Side-chain choices for an antibody Fv against the Nostocaceae All7137 protein

The residue to get to know on All7137, a protein from Nostocaceae, is a loop glutamate at the rim of a hydrophobic helical patch, where two arginines of the starting antibody converge.

Target: MIAWRLNEIMAKKRIRNKDLAAALGIDENSVHRLRRTDEMPRLTAERLNGLCIALECQPGDLIVFIPDDDTNSTITGDKPNKPKPIPVKEYLKSKVEKSQAEDIAA

Starting Fv: VH: QVQLVQSGAEVKKPGSSVKVSCKASGYTRPGYIMSWVRQAPGQGLEWIGGIGTLMDITNYNAKFQGRVTITVDKSTTTAYMELSSLRSEDTAVYFCARGPLILTLRSEIVWGQGTTVTVSS VL: DIQMTQSPSSLSASVGDRVTITCKASQSIDDDLAWYQQKPGKAPKFLIYAASSRASGVPDRFSGSGSGTDFTLTISSLQPEDFATYFCQQYDSLPPTFGQGTKLEIK

The predicted pose of the binder on its target:
């Protein structure tokens, strides 16, 4: 399944609904609706881009694939046949663009 | 480490316009807020307006009633503030200030050096 | 507009003193308050945000407190470089507004 982590990121970074609403140019009710679900909402590329810029995160911080465990089959001690492993190339991209200065509501 | 360098001092006549520039040097982020604040001689600070570059949303202090325009040229990393219909009470030092879209994420505000605008007949 | 009232308008203190500056908002601004330091002929320097959080690189002798309408900036042990004018600013609602300033002078 795809897990939606907006609420977790905002809580971890101590971001209020009004802060994100101001950054995105939307009302607080719209932010509240984005936070109400653990499942990914329908998003445009533009909205996802704006979230990543405002929250200073990657799309993968907001959207997490959680594989289902379809091997729940130990009832009789039988072992399911596992699919062939698919190599996953982990990448590390560490280019962190340095910040704009912080602006006080001005 | 961003630095903001503003254009030089200006002497203007009442009724004219002034356009102050604020150029960022160093690293630039895709989303920020650029604000303009002025300080009349011996007075406090007054917010003129600002632009959030994520959505290109401008907000102006109603006191300047349509005689201010704030823009950003993202290709040159330069912000502009144009104030028209100048009056003697517009004599001040004009500052640009740049900050994050969300203050709690980055606690840094960078200010330009200020631009003195003198309006006299 | 939200009015920000600072007190005192000026004060004199010696190096090593503890000083307190207050700022009062005309209506609740939650904790959306910043403090700035300004020296003559210079741009303001960002000190405190969210009423009590220090900006990057600000010494820990600077502290802020308060919420709602009443706020305080405290310098716990005054240093020679701290003689300046201090401004509070609300950023709860547009237009953001500044206090008139408190001038801190050497005694």
């Amino acid at each position: 399944m795809i897990a939606w982590r907006l609420n977790e990121i905002m809580a971890k970074k101590r971001i209020r609904n009004k802060d994100l609403a101001a950054a995105l140019g939307i009302d607080e009710n719209s932010v509240h609706r984005l936070r109400r679900t653990d499942e990914m909402p329908r998003l445009t590329a533009e909205r996802l881009n704006g979230l990543c810029i405002a929250l200073e995160c990657q799309p993968g911080d907001l959207i997490v694939f959680i594989p289902d465990d379809d091997t729940n089959s130990t009832i009789t001690g039988d072992k399911p046949n596992k699919p062939k492993p698919i190599p996953v190339k982990e990448y590390l991209k560490s280019k962190v663009e340095k910040s704009q200065a912080e602006d006080i509501a001005a | 480490q961003v630095q903001l360098v503003q254009s030089g001092a200006e002497v203007k006549k009442p009724g004219s316009s002034v356009k102050v520039s604020c150029k960022a040097s160093g690293y630039t982020r895709p989303g920020y807020i650029m604000s303009w604040v002025r300080q009349a001689p011996g007075q406090g600070l007054e917010w003129i307006g600002g632009i959030g570059t994520l959505m290109d949303i401008t907000n102006y202090n109603a006191k300047f009633q349509g005689r201010v325009t704030i823009t950003v040229d993202k290709s040159t990393t330069t912000a502009y503030m144009e104030l028209s219909s100048l009056r003697s009470e517009d004599t001040a030092v004009y500052f640009c200030a740049r900050g994050p879209l969300i203050l709690t994420l980055r606690s840094e505000i960078v200010w330009g050096q200020g631009t003195t605008v003198t309006v006299s007949s | 507009d939200i009015q920000m009232t600072q007190s005192p308008s000026s004060l004199s203190a010696s190096v090593g003193d503890r000083v307190t500056i207050t700022c009062k908002a005309s209506q609740s601004i939650d904790d959306d308050l910043a403090w700035y330091q300004q020296k003559p002929g210079k741009a303001p320097k960002f000190l405190i945000y969210a009423a009590s959080s220090r900006a990057s690189g600000v010494p820990d002798r600077f502290s802020g407190s308060g919420s709602g309408t009443d706020f305080t900036l405290t310098i716990s042990s005054l240093q020679p470089e701290d003689f300046a004018t201090y401004f509070c600013q609300q950023y709860d609602s547009l237009p953001p507004t500044f206090g008139q300033g408190t001038k801190l002078e050497i005694k």

All structures and outcomes here are computed predictions judged at the interface, and none is measured. Binder residues carry H: or L: for the heavy or light chain, and target residues have no prefix. Numbering runs sequentially along each chain, with no antibody scheme.

That glutamate is Glu56, and its partners are H:Arg29 and H:Arg106. H:Ile102 nestles among Ile15, Asp19, Leu20, Ala23 and Ala54, while light-chain aspartates meet Arg16 and Lys18. Each mutant is compared with the template, meaning the best design so far.

If asparagine goes in place of H:Arg98, the Fv is predicted to bind far worse. This arginine at the base of CDR-H3 has no stable target contact, yet the mutant cannot be placed reliably on the target. It may support the loop's shape.

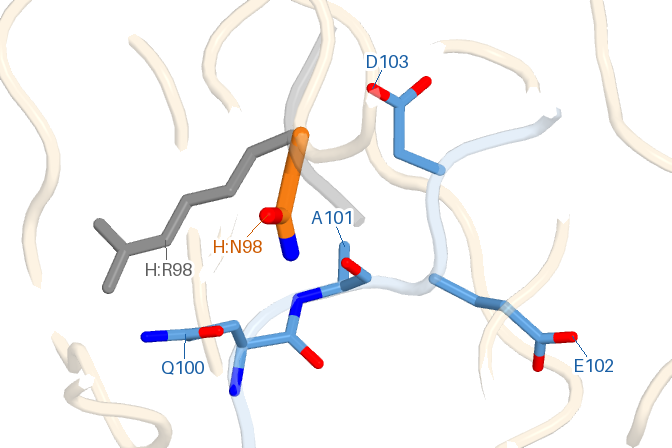
Asparagine (orange) in place of H:Arg98 (gray), overlaid on the template's pose, with target Gln100, Ala101, Glu102 and Asp103 in blue. In every panel, a dashed line is a polar contact in that particular model; only those that persist from model to model count as bonds in the text.

My prediction is that leucine in place of H:Gly31 weakens binding greatly. The CDR-H1 glycine only grazes Ile53, and with leucine no trustworthy binding pose emerges. Possibly there is no room for a large side chain, or the loop needs glycine's backbone freedom.

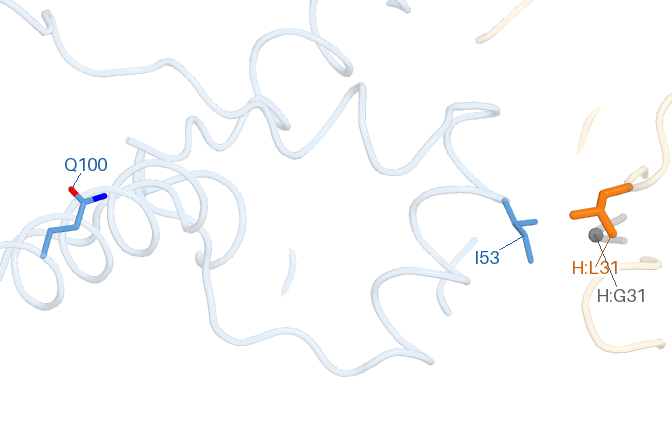
Leucine in place of H:Gly31, with target Ile53 and Gln100.

When you put serine in place of H:Tyr32, predicted affinity falls sharply. The tyrosine makes no lasting contact with the target, but without it the pose becomes uncertain. I suspect the ring braces CDR-H1, though the contacts cannot show that.

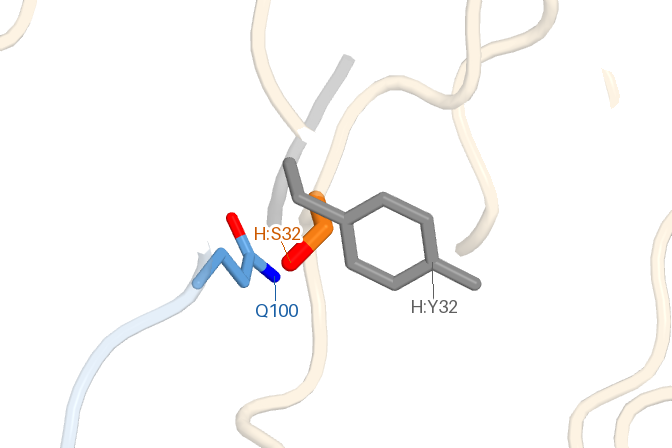
Serine in place of H:Tyr32, overlaid on the template's pose, with target Gln100.

Arginine in place of H:Thr104 leaves the Fv a stronger predicted binder. The CDR-H3 threonine merely brushes Lys13, Arg14 and Ile15. Arginine, in a shifted pose, lies against Arg16 and forms a salt bridge with Asp19, which apparently outweighs having two positive charges close together. This mutant becomes the template.

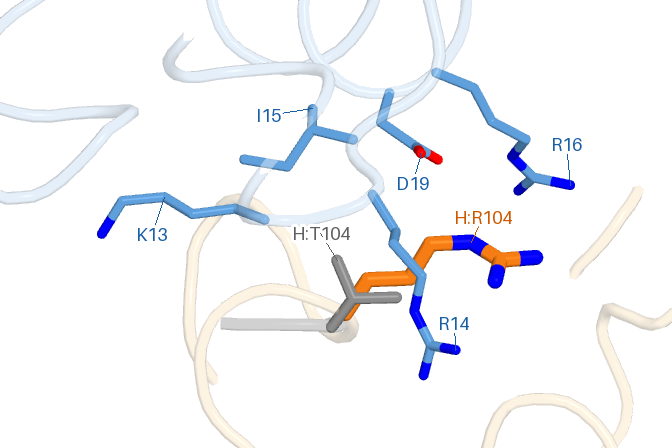
Arginine in place of H:Thr104, with target Lys13, Arg14, Ile15, Arg16 and Asp19.

If you use valine in place of H:Leu101 and serine in place of L:Asp32, the Fv is expected to bind worse. The pose moves, and the CDR-H3 valine rests on Ala23 where leucine rested on Ala54. In CDR-L1, neutral serine gives up the salt bridges to Arg16 and Lys18, keeping only a faint touch on Arg16. Either change could be responsible.

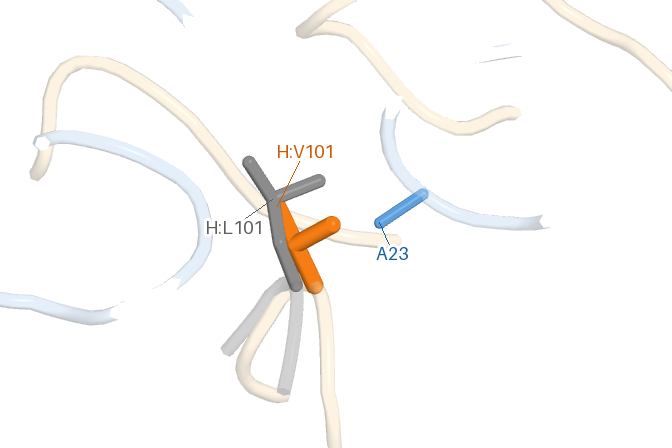
Valine in place of H:Leu101, with the template overlaid on the new pose and target Ala23 drawn.

I expect that glycine in place of H:Arg104, with tryptophan in place of L:Asp30, weakens binding. Glycine loses both the Asp19 bridge and the Arg16 packing, while the CDR-L1 tryptophan skims Arg16 just as aspartate does. The pose shifts and L:Asp92 gains a backbone hydrogen bond to Lys18, evidently too little to compensate.

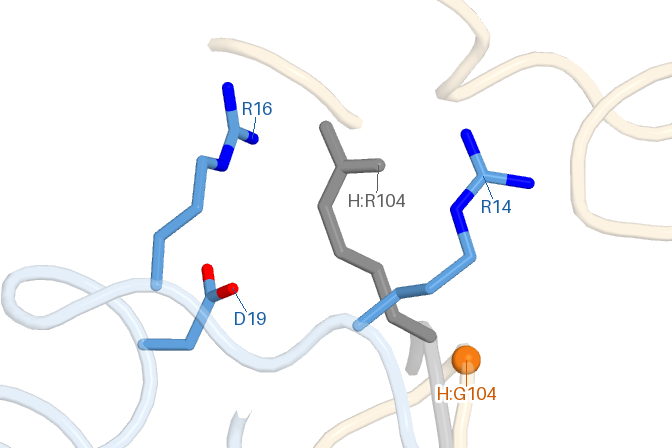
Glycine in place of H:Arg104, with target Arg14, Arg16 and Asp19.

When you put aspartate in place of H:Arg29 and asparagine in place of H:Arg104, modelled affinity drops steeply. The bridges to Glu56 and Asp19 both disappear as the pose changes. Aspartate finds no steady partner, and asparagine hardly reaches Lys13 and Arg14. Removing positive charge opposite two carboxylates is the likely cost, but I cannot divide it between the mutations.

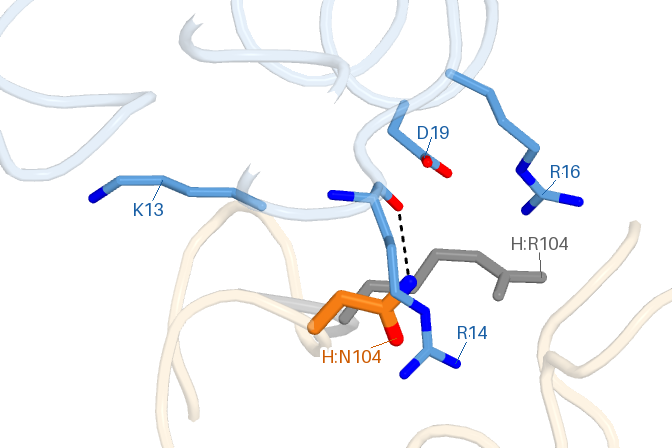
Asparagine in place of H:Arg104, with target Lys13, Arg14, Arg16 and Asp19.

Lysine in place of H:Arg29, together with glycine in place of H:Ser107, makes for a stronger predicted binder. In an adjusted pose, the CDR-H1 lysine keeps the Glu56 salt bridge and also packs against that residue. Neither serine nor glycine at H:107 engages the target, though glycine might let CDR-H3 settle differently. Neither mutation is tested alone, and both enter the template.

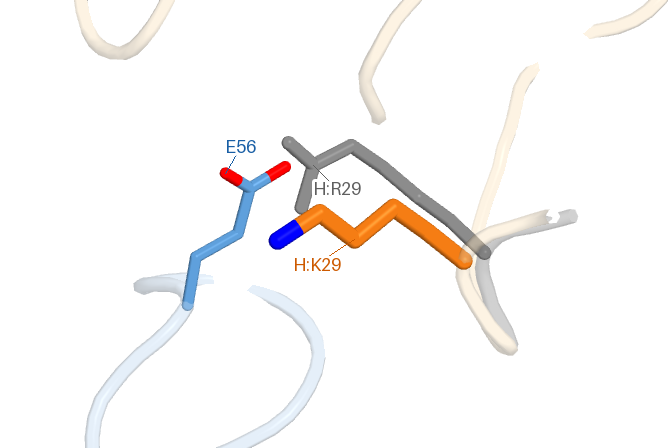
Lysine in place of H:Arg29, with target Glu56.

If tyrosine goes in place of H:Lys29, the Fv is predicted to bind about equally well. The salt bridge is lost, but tyrosine lies against Ile53 and Glu56 and hydrogen bonds to the backbone of Cys52 and Ile53. That looks like an even trade, suggesting positive charge is optional here. The template keeps lysine.

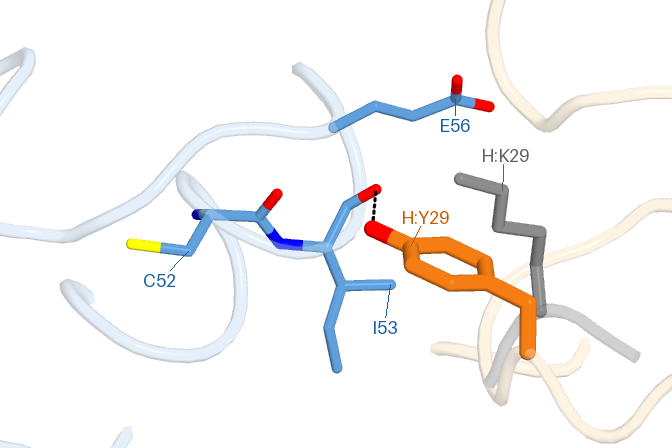
Tyrosine in place of H:Lys29, with target Cys52, Ile53 and Glu56.

My prediction is that phenylalanine in place of H:Leu101 weakens binding severely. The ring meets Ala23 and Ile53 instead of Ala54. Meanwhile H:Pro30 loses its packing on Ile53, and H:Ile102 comes off Ala54. The bulkier side chain seems to pry its neighbours away from the helix.

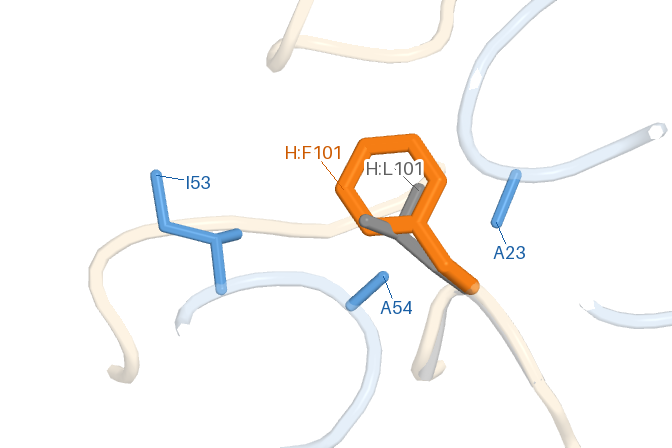
Phenylalanine in place of H:Leu101, with target Ala23, Ile53 and Ala54.

When you put threonine in place of H:Gly99, computed affinity roughly holds. Neither residue has a persistent target contact, and this part of CDR-H3 appears to have room for a small side chain. Glycine stays.

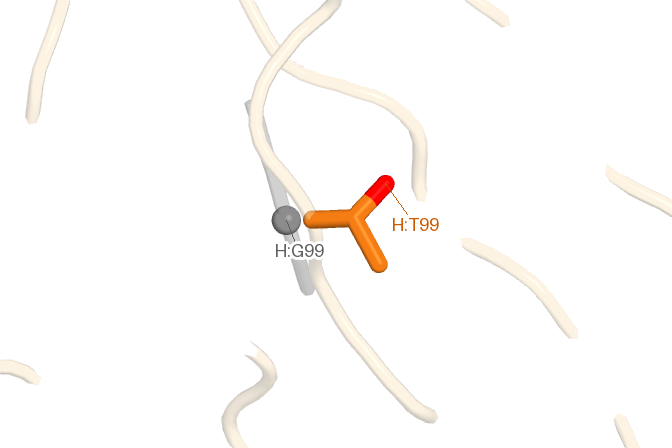
Threonine in place of H:Gly99, with no target residue near enough to draw.

Valine in place of H:Pro30 leaves an about equally good predicted binder. Proline sits against Ile53, whereas valine only grazes it, so this CDR-H1 contact probably contributes little by itself. The template retains proline.

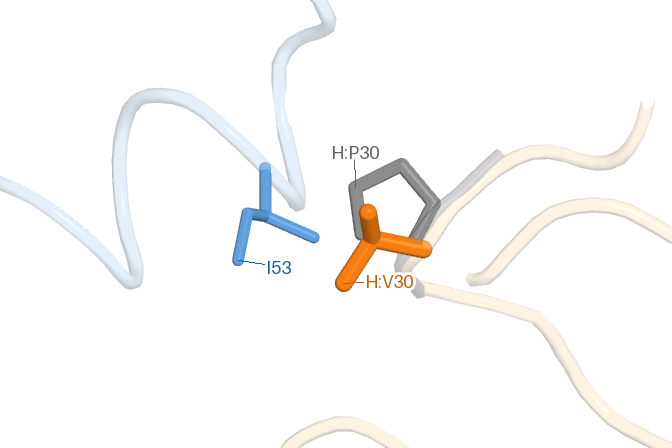
Valine in place of H:Pro30, with target Ile53.

If glutamate goes in place of H:Arg104, the Fv is expected to bind far worse. Reversing the charge turns the repulsion from Arg16 into a salt bridge, but also turns the Asp19 bridge into repulsion. My inference is that suiting Asp19 matters more, perhaps because the light chain already supplies acidic partners for Arg16.

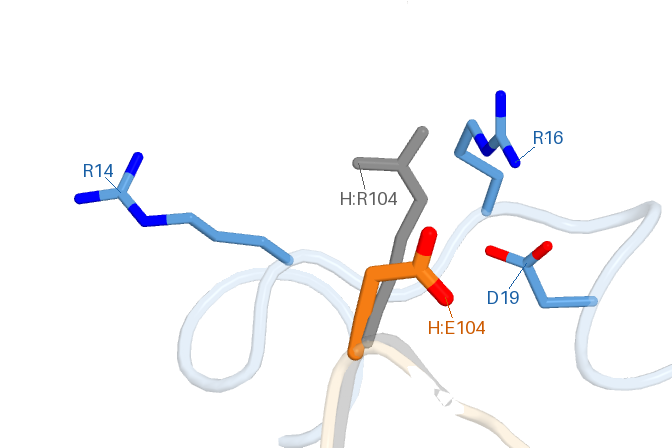
Glutamate in place of H:Arg104, with target Arg14, Arg16 and Asp19.

I expect that tyrosine in place of H:Leu105 weakens binding. The CDR-H3 leucine contacts Lys13, Ile15, Leu55 and Glu56, and tyrosine keeps all but Leu55. It adds a hydrogen bond to Lys13, and L:Asp30 picks up a bridge to Arg16, but these polar gains seem not to repay the poorer hydrophobic fit.

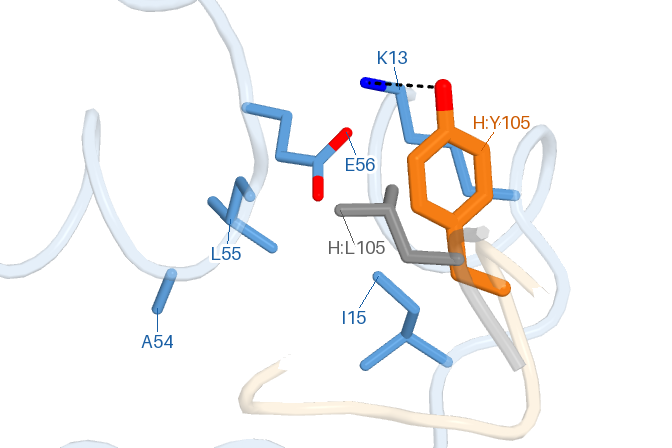
Tyrosine in place of H:Leu105, with target Lys13, Ile15, Ala54, Leu55 and Glu56.

When you put tyrosine in place of H:Arg104, predicted affinity falls a long way. The pose shifts and the ring leans on Arg14, abandoning Arg16 and Asp19. Size alone apparently cannot stand in for arginine's reach and charge.

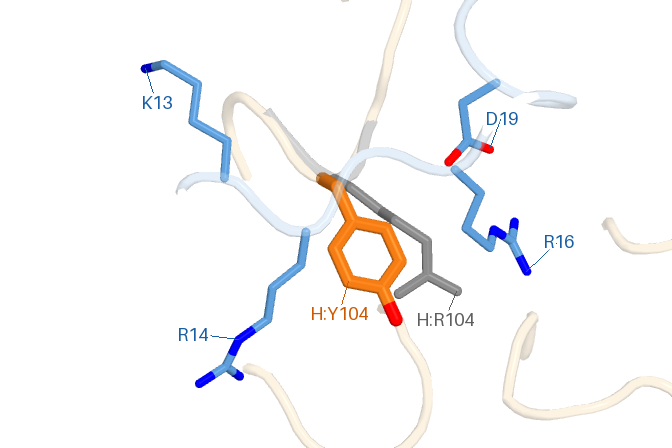
Tyrosine in place of H:Arg104, with target Lys13, Arg14, Arg16 and Asp19.

Valine in place of H:Leu105 leaves the Fv a stronger predicted binder. It still packs against Ile15, Leu55 and Glu56, and exchanges packing on Lys13 for a backbone hydrogen bond to it. Next door, H:Arg104 gains contact with Ile15 and a hydrogen bond to the Arg14 backbone. The shorter side chain plausibly lets the loop sit closer, and valine joins the template.

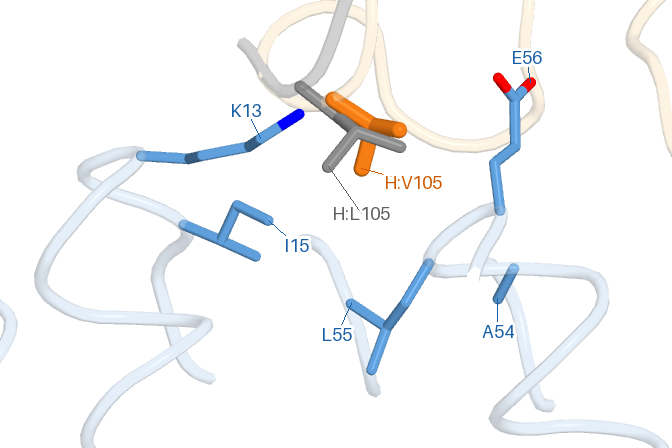
Valine in place of H:Leu105, with the earlier binder overlaid on the new pose and target Lys13, Ile15, Ala54, Leu55 and Glu56 drawn.

If you use leucine in place of both H:Ile51 and L:Pro96, the Fv is predicted to bind about as well as before. These CDR-H2 and CDR-L3 positions make no steady target contact before or after, and neither mutation is kept.

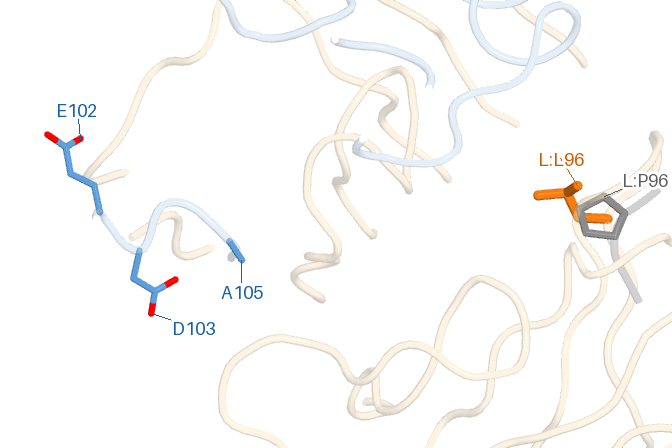
Leucine in place of L:Pro96, with target Glu102, Asp103 and Ala105.

The best design overall carries H:Lys29, H:Arg104, H:Val105 and H:Gly107. It ranks far above the start, with a confidently predicted interface.

Final Fv: VH: QVQLVQSGAEVKKPGSSVKVSCKASGYTKPGYIMSWVRQAPGQGLEWIGGIGTLMDITNYNAKFQGRVTITVDKSTTTAYMELSSLRSEDTAVYFCARGPLILRVRGEIVWGQGTTVTVSS VL: DIQMTQSPSSLSASVGDRVTITCKASQSIDDDLAWYQQKPGKAPKFLIYAASSRASGVPDRFSGSGSGTDFTLTISSLQPEDFATYFCQQYDSLPPTFGQGTKLEIK

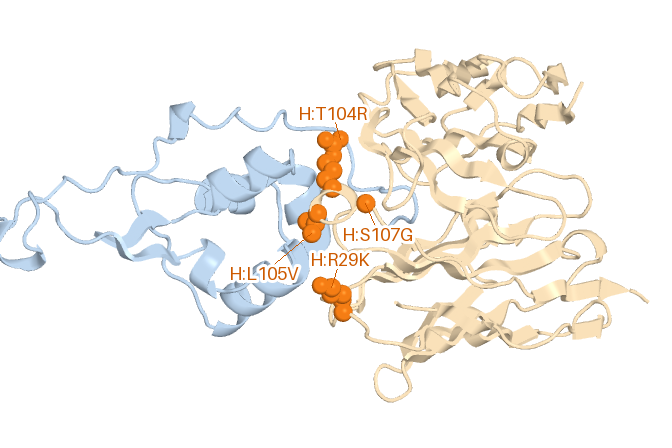
The final complex, with the target pale blue, the binder pale orange and side chains that differ from the start as orange spheres.

For this target, the predictions favor an aliphatic core with charged edges. H:Ile102 spans the hydrophobic patch, H:Leu101 covers Ala54, and H:Leu54 and H:Met55 meet Leu24, with H:Leu54 also reaching Gly50 and Ile53. Leucine does best of the residues tried at H:101, and compact valine at H:105. Around the rim, H:Arg106 pairs with Glu56, L:Asp32 with Arg16 and Lys18, and L:Asp92 with Lys18.

They also favor arginine at H:104 and either lysine or tyrosine at H:29. In the final model, H:Arg104 and H:Lys29 no longer show their salt bridges, so their packing, and the arginine's hydrogen bond to the Arg14 backbone, probably matter alongside charge. The predictions argue against aromatic rings at H:101, H:104 and H:105, and against an acid at H:104. They also favor leaving H:Gly31, H:Tyr32 and H:Arg98 alone, however little those residues touch the target.